User: The target is spermadhesin-1 from Cynocephalidae.

Target sequence: MTTIVSAQWTEANVDCGGHITDGSGHIAAYAGKNTECVWVIENEPPVKVSLILYYFQFEGAPHDCEKEYVELLDGPLGSPSLGKICESYTEFYSSSSNIMTIKYSRIPSQPPTLFHMGYDRITYGR

Starting binder: HREAGRRLKRQLSATPAGRRKLRRFVNNMTPEDLEDPEVVAIAEEEGMTSFALMRELHIVAKQ

Here is the predicted structure of the unmutated complex.
Amino acid sequence: MTTIVSAQWTEANVDCGGHITDGSGHIAAYAGKNTECVWVIENEPPVKVSLILYYFQFEGAPHDCEKEYVELLDGPLGSPSLGKICESYTEFYSSSSNIMTIKYSRIPSQPPTLFHMGYDRITYGR
Amino acid sequence: HREAGRRLKRQLSATPAGRRKLRRFVNNMTPEDLEDPEVVAIAEEEGMTSFALMRELHIVAKQ
Repeated sequence: MTTIVSAQWTEANVDCGGHITDGSGHIAAYAGKNTECVWVIENEPPVKVSLILYYFQFEGAPHDCEKEYVELLDGPLGSPSLGKICESYTEFYSSSSNIMTIKYSRIPSQPPTLFHMGYDRITYGR
Repeated sequence: HREAGRRLKRQLSATPAGRRKLRRFVNNMTPEDLEDPEVVAIAEEEGMTSFALMRELHIVAKQ
């Protein structure tokens, strides 16, 4: 499982995770029956990642992100957090390296929410 | 390109309908907004993606 996570996600659960290497695009995120989803966006070094969280508000936001949330990591799994978010009013995030990871989580009793993300390369600053 | 964002903001601010669209872009942007003709036109002229232009708009609108 651990060594094939990206391959499984790419093939089985496009809307609930995957390893993304196409540089720019759109994610319609919906967990379905899954309680966690992981997307890893990876560009060629030194190309950084820009991500937009389009508007969404999970149940219990903003004072209760325990039921359903997204966490953005500045790098691969295990990297520092850019934020733990359960609502967004259109916000842009940037990685410091060529990788950004998006983790979605919900408790089993919380129906999943469809939400949307966009991503692009950052070429400014070299 | 901070100037590109200012240009888009200025263009949208010229009419009441444009100002409503500007508020929506800043607060409640949708994926379809990347295809907006005004966004696409300025992005093409500035040599940037619509995504990058909207990011610049977001930055200048918060100033």

Every structure here is modelled, and every binding outcome is a prediction from those models rather than a measurement.

What happens with L to F at position 34 and H to L at position 58 of the binder?

Advisor: This mutant is predicted to weaken binding greatly. Originally, binder H58 rests against target T90 and F92, while L34 grazes target Y54. The mutant has no reliable placement, and neither change can be blamed alone.

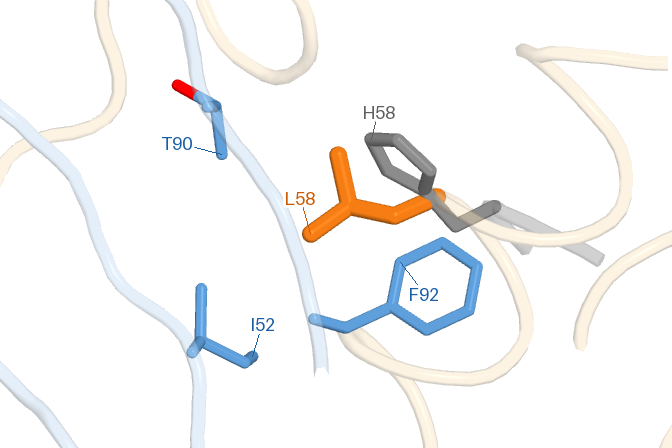
H to L at position 58 near target I52, T90 and F92, with the old side chain gray, the new orange and target residues blue. Dashes in these pictures mark polar contacts in a single prediction; a bond that most other predictions lack is treated as absent in the text.

User: And F to L at position 25?

Advisor: Predicted binding is about the same. Binder F25 only brushes target T90, and leucine makes no lasting contact. A backbone hydrogen bond from binder N28 to target T90 disappears at little apparent cost. The starting binder remains the parent sequence.

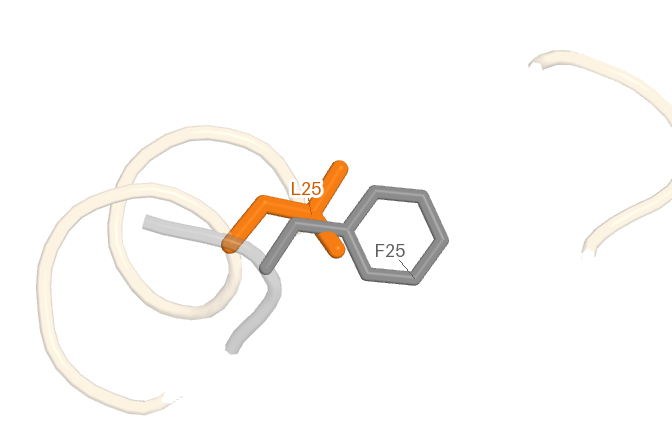
F to L at position 25, with no target residue close enough to draw.

User: What about P to L at position 31 with H to V at position 58?

Advisor: The pair is predicted to destabilize the complex severely. Binder P31 sits against target H26 and Y54, so two contact sites change together, and the mutant docks too uncertainly to show which matters.

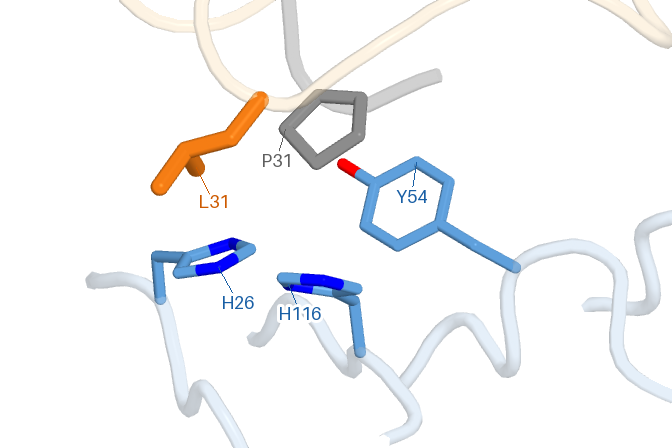
P to L at position 31, overlaid on the parent pose beside target H26, Y54 and H116.

User: L to Y at position 34 with H to Q at position 58?

Advisor: Much weaker binding is predicted, with no dependable pose. Glutamine may replace the histidine ring poorly against target F92, or tyrosine may be too bulky for the binder's third helix.

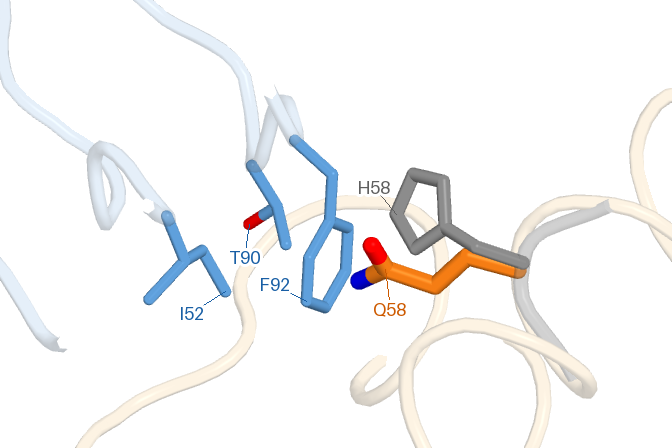
H to Q at position 58, overlaid on the parent pose beside target I52, T90 and F92.

User: How about M to L at position 29 and T to V at position 30?

Advisor: These changes are predicted to stabilize the complex, and both enter the parent sequence. In this binder loop, L29 keeps methionine's packing against target I52, Y54 and F92 and its backbone hydrogen bond to T90, though it stops packing there. Binder T30 only skimmed target Y54, whereas V30 lies against target Y55. A more hydrophobic loop plausibly suits this aromatic patch.

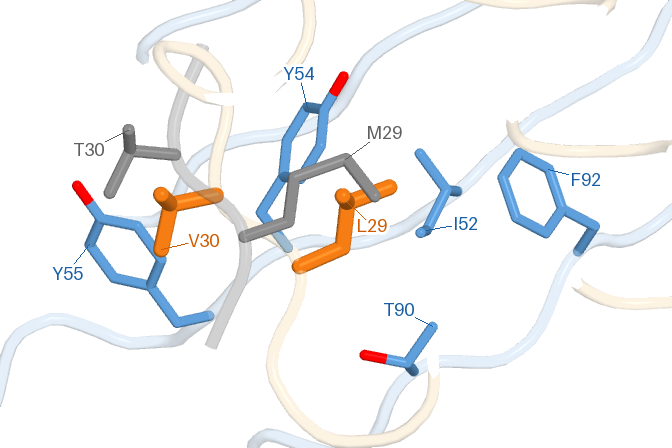
M to L at position 29 and T to V at position 30, with target I52, Y54, Y55, T90 and F92.

User: R to F at position 2 with T to V at position 49?

Advisor: Binding is predicted to weaken sharply. Binder T49, in a loop, hydrogen-bonds to target D120, and valine lacks its hydroxyl. That may explain the uncertain docking, although replacing binder R2, which has no regular target contact, could also contribute.

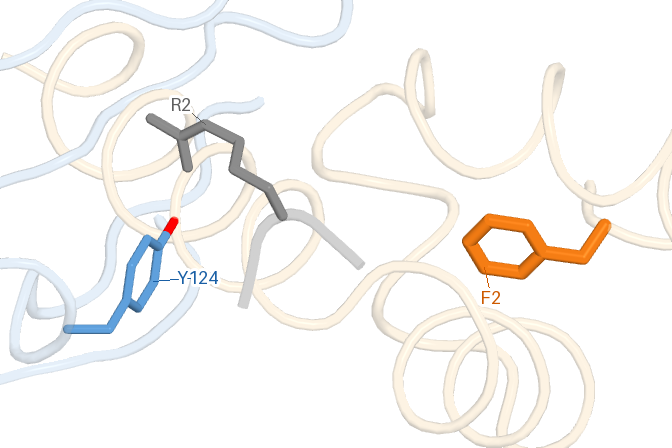
R to F at position 2, overlaid on the parent pose near target Y124.

User: What of V to L at position 26, H to I at position 58 and K to R at position 62?

Advisor: Together they are predicted to strengthen binding, and all join the parent sequence. Binder K62, which began paired with target E91, has no persistent contact by this stage. Arginine restores that salt bridge, packs against and hydrogen-bonds to target Y89, and bonds to the T90 backbone, probably helped by its broad guanidinium group. Binder I58 still covers target T90 and F92.

The binder's L26 and F25 gain backbone hydrogen bonds to target T90 as N27 loses one. Binder L29 also gains packing against target T90, and P31 against target Y55. No single change can take the credit.

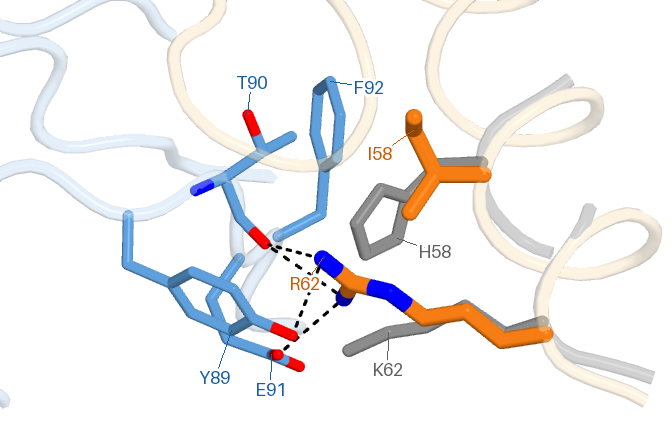
H to I at position 58 and K to R at position 62, with target Y89, T90, E91 and F92.

User: E to N at position 56?

Advisor: Predicted stability is essentially unchanged, so the parent sequence stays. Binder E56, in the fifth helix, has no consistent target partner, and asparagine merely grazes target R126.

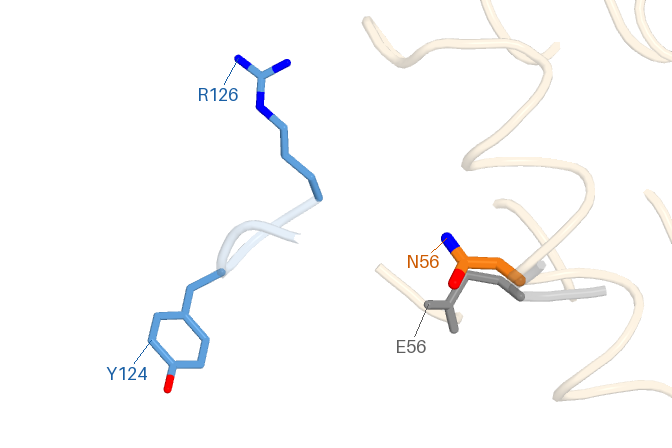
E to N at position 56 near target Y124 and R126.

User: And L to M at position 26, L to V at position 34 and R to H at position 55?

Advisor: This mutant is predicted to destabilize the complex. Binder M26 loses the backbone hydrogen bond to target T90. Binder H55 stays against target F92 but bonds to S50 instead of S94. Either shift could matter, while binder V34, like leucine, hardly reaches target Y54.

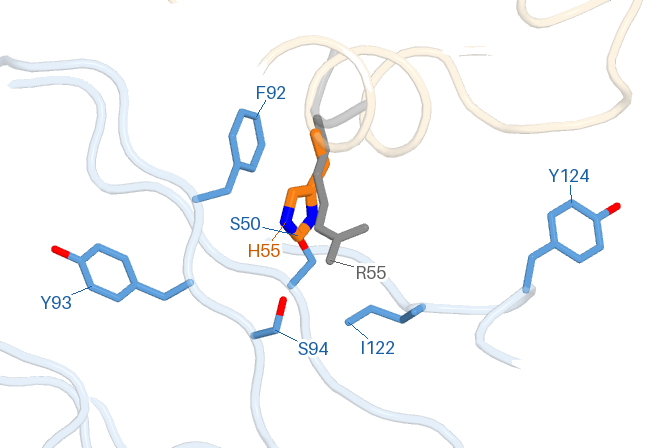
R to H at position 55, with target residues including S50, F92 and S94.

User: What does N to H at position 28 do?

Advisor: It is predicted to strengthen binding, and the mutant becomes the parent sequence. The contacts do not explain why: this loop position keeps its backbone hydrogen bond to target T90, and binder P31 loses its packing against target Y55.

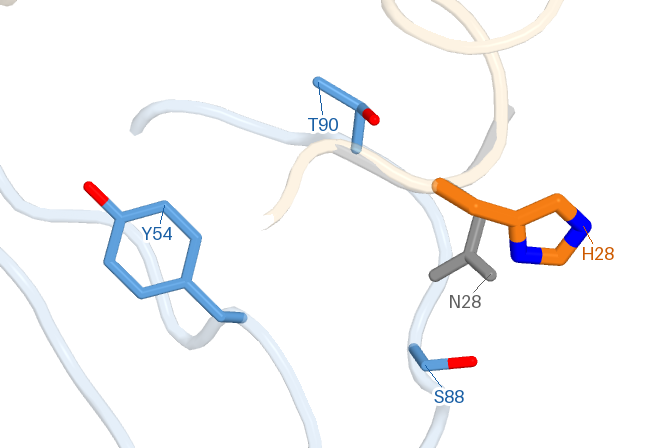
N to H at position 28 beside target Y54, S88 and T90.

User: E to A at position 32, F to M at position 51 and R to K at position 62?

Advisor: Strong destabilization is predicted, with no trustworthy pose. Binder E32 has no stable target contact, but F51 nestles among target S50, L51, I52, F92, G118, Y119 and D120. Losing that ring, binder R62's hydrogen-bond network, or both is the likely cause.

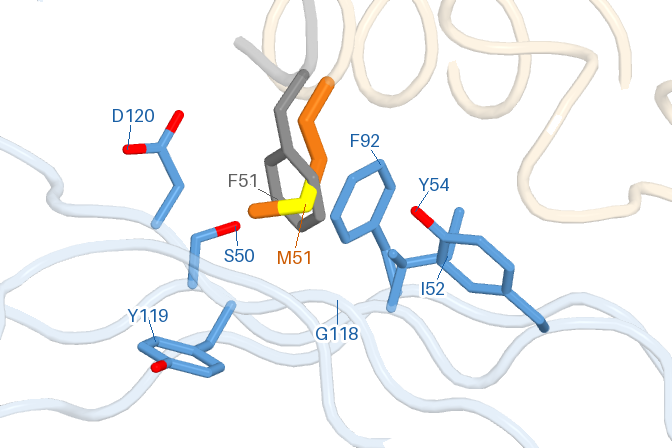
F to M at position 51, with target residues including S50, I52, F92 and Y119.

User: And F to I at position 51 alone?

Advisor: That is predicted to weaken binding drastically, leaving the binder without a clear placement. This isolates binder F51: a smaller, branched side chain apparently cannot replace the flat ring against the target's strands, despite being hydrophobic.

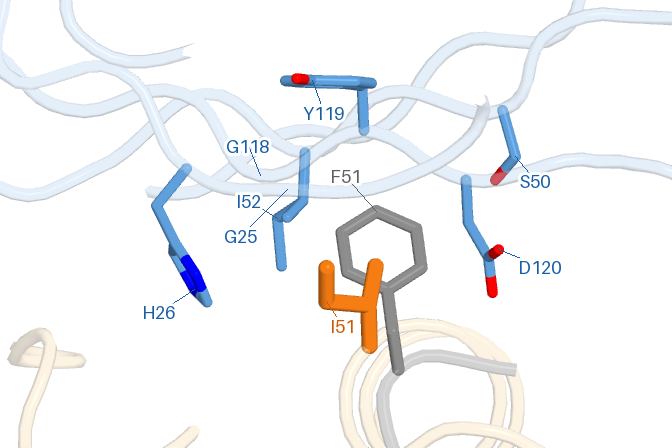
F to I at position 51, with target residues including S50, I52, G118 and D120.

User: L to S at position 26 with T to K at position 49?

Advisor: The complex is predicted to be far less stable, and its arrangement is uncertain. Lysine complements target D120 in charge but may be too long to reproduce binder T49's hydrogen bond. Serine could also unsettle the binder's second helix where it meets target T90.

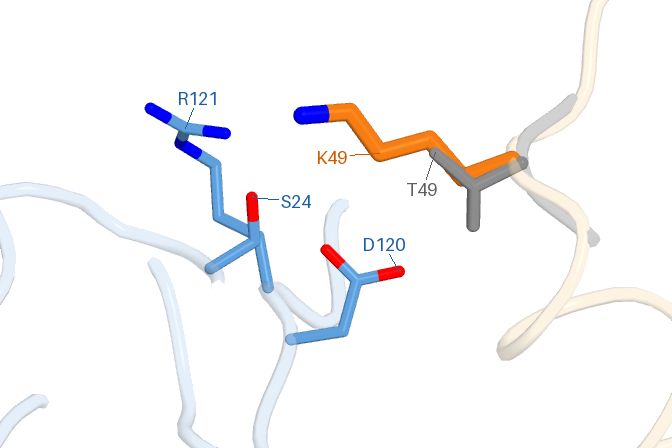
T to K at position 49, overlaid on the parent pose near target S24, D120 and R121.

User: How about T to I at position 49, M to I at position 54 and R to E at position 62?

Advisor: Predicted binding weakens greatly, and no convincing pose emerges. Isoleucine offers target D120 no hydroxyl, binder M54's packing against target F92 may be disturbed, and glutamate could repel target E91. These effects cannot be separated here.

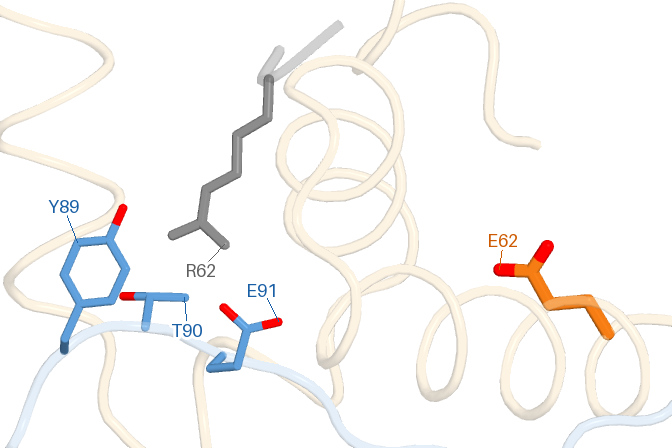
R to E at position 62, overlaid on the parent pose beside target Y89, T90 and E91.

User: N to E at position 27?

Advisor: Predicted binding holds roughly level, and the parent sequence keeps N27. Both versions form a backbone-to-backbone hydrogen bond with target T90, which probably makes the side chain less important.

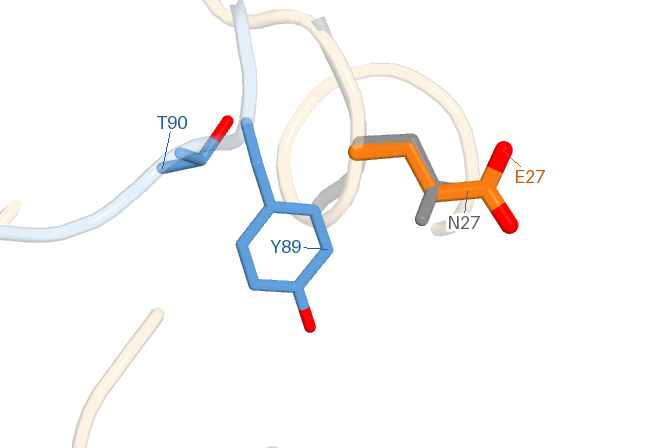
N to E at position 27 beside target Y89 and T90.

User: What about L to Y at position 26 and L to D at position 34?

Advisor: They are predicted to destabilize the complex greatly. Binder Y26 retains the backbone bond to target T90, and D34 only brushes target H26 and Y54. However, binder N27 and H28 lose their bonds to target T90, and L29 leaves target I52, suggesting that one or both changes distort the intervening loop.

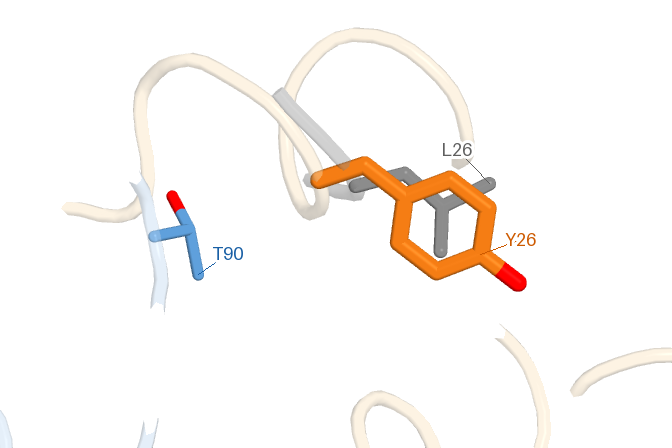
L to Y at position 26 beside target T90.

User: Which design is best overall?

Advisor: The parent sequence carrying L26, H28, L29, V30, I58 and R62 is predicted to bind far more strongly than the start, with a confidently modelled interface.

Final binder: HREAGRRLKRQLSATPAGRRKLRRFLNHLVPEDLEDPEVVAIAEEEGMTSFALMRELIIVARQ

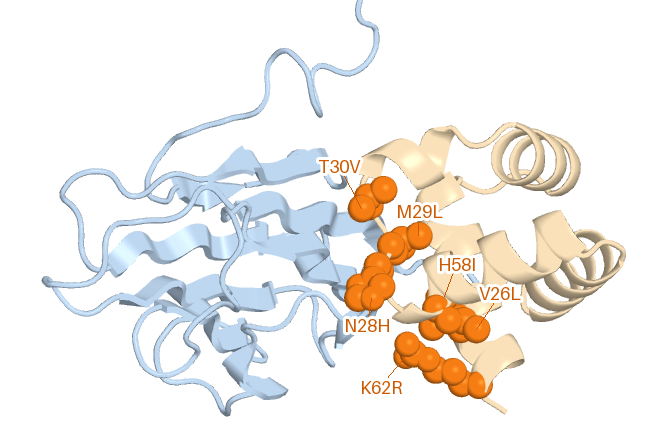
The whole final complex, with the target pale blue, the binder pale orange and side chains that differ from the start as orange spheres.

User: What does this target want from a binder?

Advisor: The predictions favor hydrophobic cover over the target's strands, supported by polar contacts. The clearest preference is phenylalanine at binder position 51. Binder M54, R55 and I58 surround target F92, with R55 also bonding to target S94. Nonpolar binder L29, V30 and P31 cover the patch around target Y54, while the backbone of binder positions 25 to 29 holds target T90.

On evidence from combined changes, the predictions also favor threonine at binder position 49 for target D120, and arginine at 62 for target Y89, T90 and E91. They argue against losing the ring at binder position 51 and, less certainly, against removing the hydroxyl at 49, placing an acid at 62 or replacing leucine at 34.